This site poses a problem of mixed chemistry: an antibody must cover hydrophobic side chains on neighbouring helices while accommodating the aspartates beside them. The target is a carrier domain-containing protein from an Anaerolineales bacterium, and the binder is an antibody Fv. All structures here are models, and every binding effect is computed from them rather than measured.

Target: MSMQTVNMAQIQTTLLDVLSNLAPEKDLSLYESNTGIQEALDIDSFDYLNFLIELESLYGVAVPEADYDQLVTLDDVVDYLLDRL

Starting design: VH: QVQLKESGPGILQPSQTLSLTCSFSGFSSPSEIGAFSWIRQPSGKGLEWLAHIYQDDEKSYNPSLKSRLKISKDTSNNQVFLKITSVDTADTATYYCVQRRKAYWGQGTSVTVSS VL: DIVLTQSPGSLAVSLGQRATISCRASESLQLFSFNLLHWYQQKPGQPPKLLIYRASNRASGIPDRFSGSGSRTDFTLTINPVEADDVATYYCQQSYEDPRTFGAGTKLEIK

The two are predicted to dock like this:
């Protein structure tokens, strides 16, 4: 699916919606964007990989496996997207 | 290293279509190519963002000129394009191609719309 | 559209002194922990050169006498100490929403 025309103001809402679907039992108001996503949301590596794959689909930004180790926090993810959008 | 170079007609007349090409090179891999913008600057004046093309070919336009602008790319030939239809003297400016990631700018190409 | 208001429009500063340039946005530019406000330097006959990205991060190769600060709507570029090579026009630019917009520019001159 092609993403909507990129709306930087909506990046926060979109990413939080994706995270809430991966960890519906977590209170995302407690999540600090500079902490590790996988550890903070207590999701396994499969769910975290799917999150990264969904970013490619949502934003049309290639995320090669070589870059996965720099994508740990929500801030890391936003930083990565802002460089490529 | 990464280089961007704009080319265009130099001079054209009102009502014509301005066609600009940005040729780019020096990227390490296709994933580093990313997104591009066109920005213009009339002589002695400020900068105006015109259009953006994303890696997935989605496009965004300055709404004040939207009906006249068309951005496109051909990544197999390392090129980004901009067309501006129905030009007039207000379109006289230096036009820059900008690679979004790390903000690489071309040197600019001067366009004059002569009355 | 987000309007960026730069002040002053021009300033003259003695060599070795501090120059301070302000940029105020009509809406908050904050996205998570980021502020999507950037600073460019432009010398005559040259394209703009990125100095500071996302409010406070120096671009590659930019000396540490250039610094940026601020958040949300109020941003500052500081040049300290000012050198002769800094004579240029400085622009702020937001990437928070389309159309991406620039301030009107601030010309820096040496007294």
């Amino acid at each position: 699916m092609s993403m909507q025309t990129v709306n930087m103001a909506q990046i926060q809402t979109t990413l939080l919606d994706v995270l809430s679907n991966l960890a519906p039992e977590k209170d995302l108001s407690l999540y600090e964007s500079n902490t590790g996503i996988q550890e903070a949301l207590d999701i396994d590596s499969f769910d975290y990989l799917n999150f990264l794959i969904e970013l490619e689909s949502l934003y049309g930004v290639a995320v090669p496996e070589a870059d996965y180790d720099q994508l740990v926090t929500l801030d890391d993810v936003v930083d990565y997207l802002l460089d490529r959008l | 290293q990464v280089q961007l170079k704009e080319s265009g007609p130099g001079i054209l007349q009102p009502s014509q279509t301005l066609s600009l090409t940005c040729s780019f090179s020096g990227f390490s891999s296709p994933s580093e190519i990313g997104a591009f913008s066109w920005i213009r600057q009339p002589s002695g004046k400020g900068l105006e963002w015109l259009a953006h093309i994303y890696q997935d070919d989605e496009k965004s336009y300055n709404p004040s000129l939207k009906s006249r602008l068309k951005i496109s790319k051909d990544t197999s030939n390392n090129q980004v394009f901009l067309k501006i239809t129905s030009v007039d003297t207000a379109d006289t400016a230096t036009y820059y191609c900008v690679q979004r990631r790390k903000a690489y700018w071309g040197q600019g190409t001067s366009v004059t719309v002569s009355s | 559209d987000i309007v960026l208001t730069q002040s002053p429009g021009s300033l003259a500063v003695s060599l070795g002194q501090r120059a301070t340039i302000s940029c105020r946005a009509s809406e908050s530019l904050q996205l998570f922990s980021f502020n999507l406000l950037h600073w460019y330097q432009q010398k005559p006959g040259q394209p703009p050169k990125l100095l500071i990205y996302r409010a406070s991060n120096r671009a590659s190769g930019i000396p540490d006498r250039f610094s940026g600060s601020g958040s949300r709507t109020d941003f500052t570029l500081t040049i300290n100490p000012v050198e002769a090579d800094d004579v240029a026009t400085y622009y702020c630019q937001q990437s928070y929403e389309d159309p991406r917009t620039f301030g009107a520019g601030t010309k820096l001159e040496i007294k």

Numbering runs sequentially along each chain. Binder residues are marked heavy or light; all others belong to the target. The working design is the best so far.

## Design 1

Heavy Q55K replaces a glutamine that grazes target Gly60, Val61 and Ala62, while light R100L replaces an arginine that brushes Met8 and Leu85. Claim: this variant and the starting design bind about equally. True or false?

Result: False; predicted binding is worse. No reliable pose emerges, and neither substitution can be singled out.

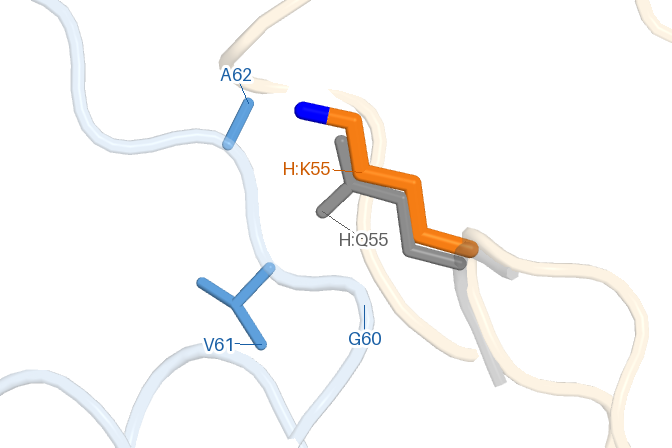
Heavy Q55K overlaid on the earlier pose, with the old side chain gray, the new orange, and target Gly60, Val61 and Ala62 blue. Each close-up shows one of several predicted models, with close polar atoms joined by dashes; the description keeps to bonds found in a majority of the models.

## Design 2

Light Leu31 rests against target Ile11, Gln12 and Val78. How does light L31H alter recognition?

Result: Predicted recognition worsens, and the binder's placement becomes uncertain. A polar imidazole probably suits this largely hydrophobic patch poorly.

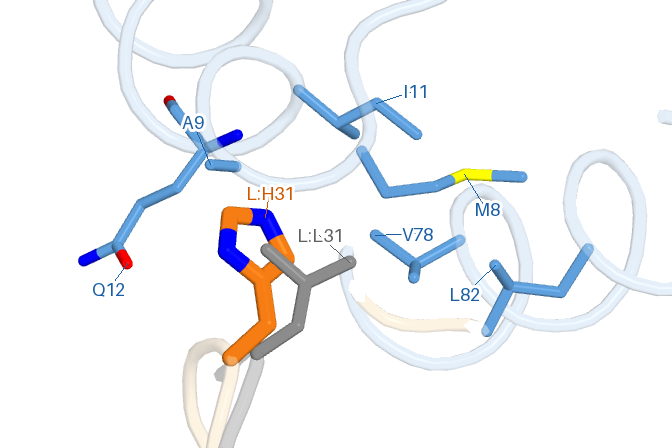
Light L31H overlaid on the earlier pose, near target Ile11, Gln12 and Val78.

## Design 3

Light F32I replaces a ring touching target Gln12, Leu16, Leu74 and Val78. Would this variant outcompete the working design?

Result: Plausibly not; they look evenly matched in the prediction. Isoleucine keeps only Gln12 and Val78, which light Leu31 loses. A smaller hydrophobe apparently suffices, but phenylalanine stays.

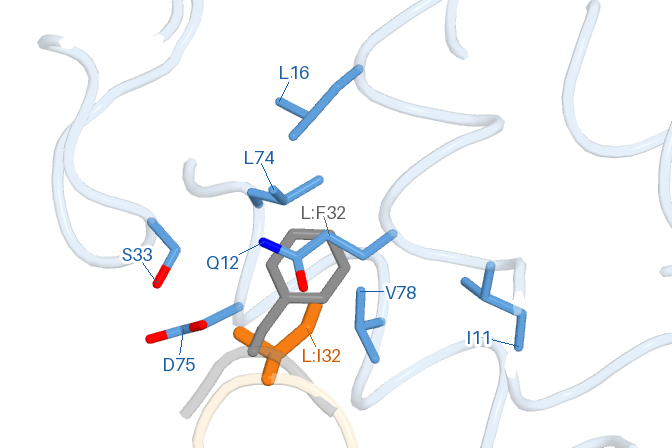
Light F32I with target Gln12, Leu16, Leu74 and Val78.

## Design 4

Light Phe34 lies against target Asp75, Val78, Asp79 and Leu82. Claim: the light F34K variant and the working design bind about equally. True or false?

Result: False; the variant is predicted to bind better and becomes the working design. Lysine still touches Asp75 and Val78 and forms a salt bridge with Asp79, while light Leu31 trades Val78 for Leu82. A positive charge likely suits this acidic edge better than a ring does.

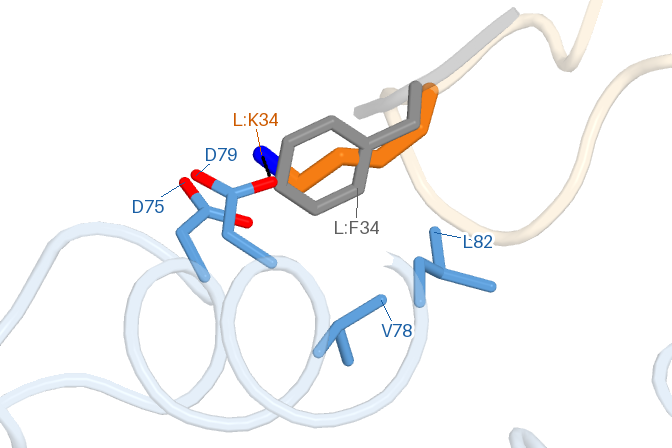
Light F34K with target Asp75, Val78, Asp79 and Leu82.

## Design 5

Light Leu31 now touches target Ile11, Gln12 and Leu82. What does light L31F do to recognition?

Result: Modelled recognition improves, and the substitution is kept. The ring also reaches Met8 and Val78, probably filling the space between helices more fully. Elsewhere, hydrogen bonds appear from the light Phe32 backbone to Gln12 and from heavy Gln55 to the Ala62 backbone, although light Lys34 loses some packing.

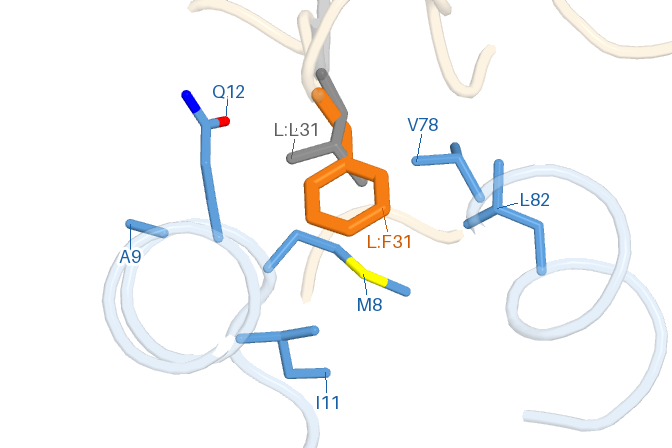
Light L31F with target Met8, Ile11, Gln12, Val78 and Leu82.

## Design 6

Heavy Q55F replaces the glutamine bonded to the backbone of target Ala62. Would this variant outcompete the working design?

Result: No, it is expected to lose. Phenylalanine touches Ala62 but cannot supply the hydrogen bond, a likely cost. Heavy Ser31 also leaves Pro64.

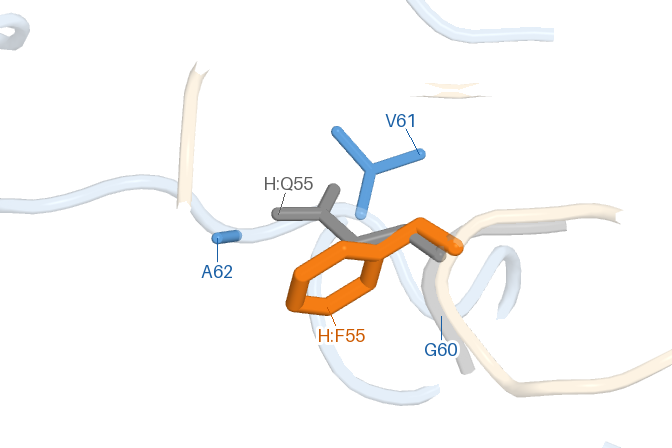
Heavy Q55F with target Gly60, Val61 and Ala62.

## Design 7

Light F32Q comes with light L36K. The phenylalanine contacts target Gln12, Leu15, Leu16, Leu74 and Val78, and the leucine contacts Met8 and Leu82. Claim: binding stays about equal. True or false?

Result: False; predicted binding is far worse, with no dependable pose. Burying polar groups against these hydrophobes is probably costly, though each substitution's share is unknown.

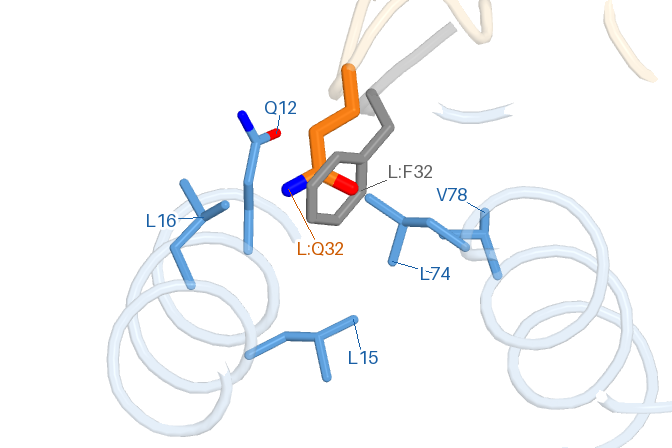
Light F32Q overlaid on the earlier pose, near target Leu15, Leu16 and Leu74.

## Design 8

Heavy Tyr54 leans on target Val6 and Leu85. How does heavy Y54H affect recognition?

Result: Computed recognition worsens. Histidine hydrogen-bonds to the Arg84 backbone but gives up that packing, and heavy Ser31, Gln55 and Asp56 lose contacts too. The larger ring may help seat these loops.

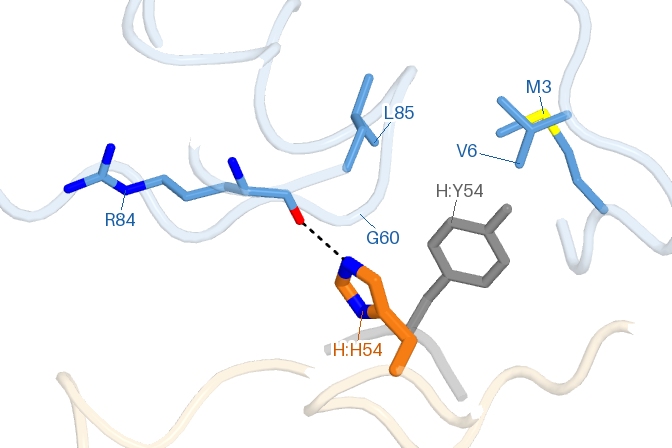
Heavy Y54H with target Val6, Arg84 and Leu85.

## Design 9

Light F32Y adds a hydroxyl to the ring lying among target Leu15, Leu16, Leu74 and Val78. Would this variant outcompete the working design?

Result: No, it is predicted to lose by a wide margin. No trustworthy pose shows why, but the hydroxyl may be crowded or lack a polar partner.

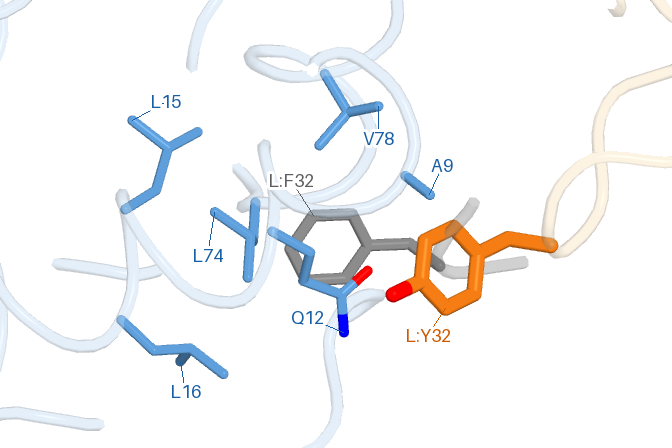
Light F32Y with target Leu15, Leu16, Leu74 and Val78.

## Design 10

Light F31L removes the ring spanning target Met8, Ile11, Gln12, Val78 and Leu82, and light L36T shortens a side chain touching Met8 and Leu82. Claim: binding stays about equal. True or false?

Result: True in the prediction, and the working design stands. Light Leu31 lacks the Ile11 contact, light Thr36 loses Met8, and light Lys34 regains Asp75. Given phenylalanine's earlier advantage, these contacts do not readily explain the tie.

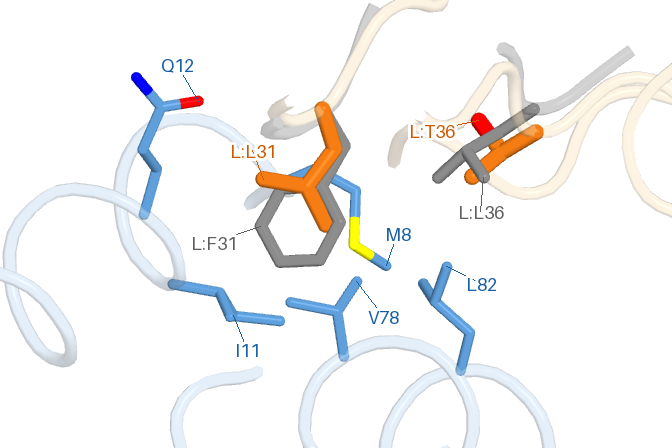
Light F31L and L36T with target Met8, Ile11 and Leu82.

## Design 11

Light Tyr96 touches target Met8, shares a backbone hydrogen bond with it, and bonds to the Ala9 backbone. How does light Y96I alter recognition?

Result: Predicted recognition worsens. The Met8 contacts survive, but the Ala9 bond disappears, as do those from light Phe32 to Gln12 and light Asp98 to Val6. Tyrosine seems to support this network.

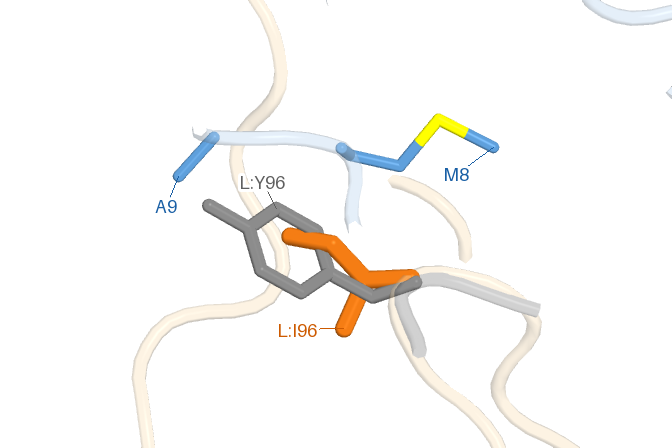
Light Y96I with target Met8 and Ala9.

## Design 12

Light F31I replaces the ring linking target Met8, Ile11 and Gln12 with Val78 and Leu82. Would this variant outcompete the working design?

Result: No, the models suggest it would lose. Isoleucine reaches only Met8, and light Phe32 loses Leu15, Leu16 and its bond to Gln12. Branching near the backbone may fit less well than the shapes of leucine and phenylalanine.

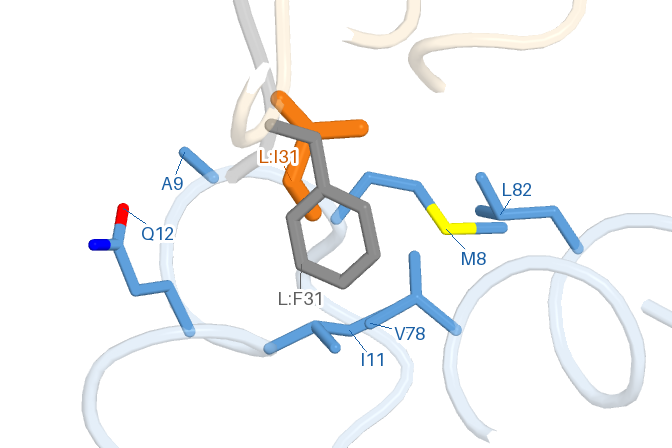
Light F31I with target Met8, Ile11, Val78 and Leu82.

## Design 13

Heavy Q55K, now alone, replaces the amide bonded to the target Ala62 backbone. Claim: this variant and the working design bind about equally. True or false?

Result: False; computed binding is worse. Lysine finds no lasting partner, and the contacts with Pro64 and Gly60 lapse. As with phenylalanine, the missing hydrogen bond is a plausible cause.

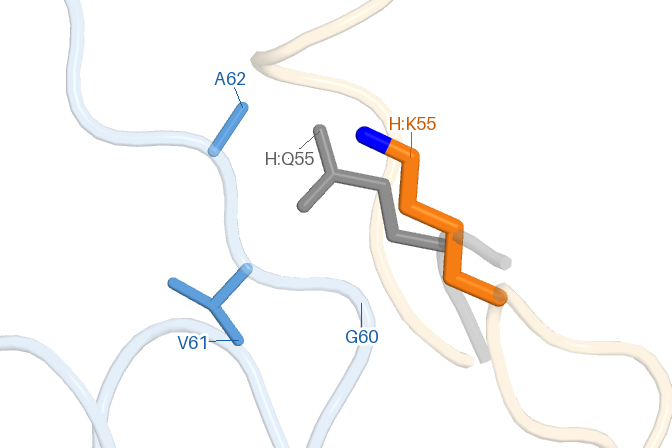
Heavy Q55K with target Gly60, Val61 and Ala62.

## Design 14

Heavy K102E changes a residue with no consistent target contact. Light R54N replaces an arginine that touches target Leu82 and forms salt bridges with Asp79 and Asp83. How does the pair alter recognition?

Result: Predicted recognition improves, and both substitutions are kept. Neither new residue engages the target steadily, and the only added contact is heavy Gln55 with Val61. The contacts leave the gain unexplained, and neither substitution can take sole credit.

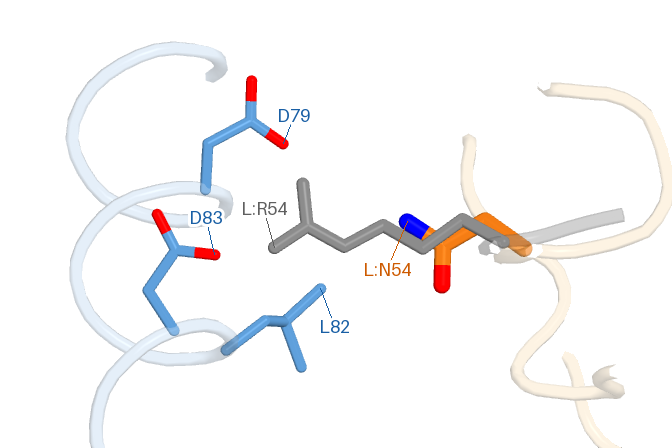
Light R54N with target Asp79, Leu82 and Asp83.

## Design 15

Heavy Glu58 sits against target Ser2. Would the heavy E58M variant outcompete the working design?

Result: Plausibly not; they are modelled as evenly matched, so glutamate stays. Methionine only skims Gln4 and Val6, suggesting a peripheral position.

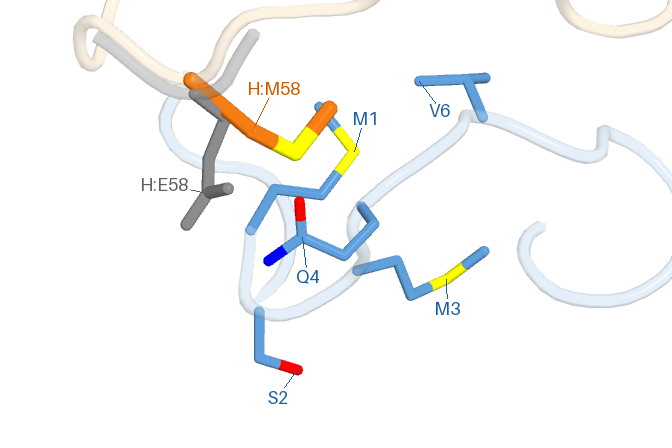
Heavy E58M with target Ser2, Gln4 and Val6.

## What the predictions favor

The best design carries light L31F, F34K and R54N with heavy K102E. It is predicted to bind far better than the start, with moderate confidence in its modelled interface.

Final design: VH: QVQLKESGPGILQPSQTLSLTCSFSGFSSPSEIGAFSWIRQPSGKGLEWLAHIYQDDEKSYNPSLKSRLKISKDTSNNQVFLKITSVDTADTATYYCVQRREAYWGQGTSVTVSS VL: DIVLTQSPGSLAVSLGQRATISCRASESLQFFSKNLLHWYQQKPGQPPKLLIYNASNRASGIPDRFSGSGSRTDFTLTINPVEADDVATYYCQQSYEDPRTFGAGTKLEIK

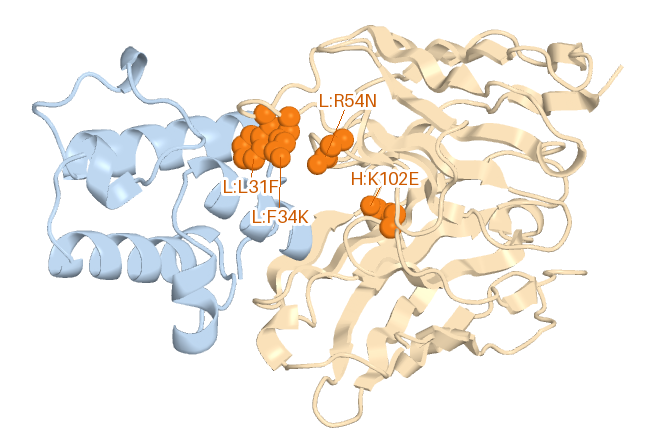
The final complex, with the target pale blue, the binder pale orange and the substituted side chains as orange spheres.

The predictions favor a hydrophobic centre on the target's helices: phenylalanine at light 31 and phenylalanine or isoleucine at light 32, supported by light Leu36. At the acidic edge they favor lysine at light 34, paired with Asp79, whereas the salt bridges of light Arg54 appear dispensable, at least alongside heavy K102E. Light Tyr96 and heavy Gln55 supply hydrogen bonds to the target backbone, and heavy Tyr54 covers Leu85.

They disfavor histidine or isoleucine at light 31, polar groups at light 32, a smaller polar ring at heavy 54, and substitutions that sacrifice those hydrogen bonds.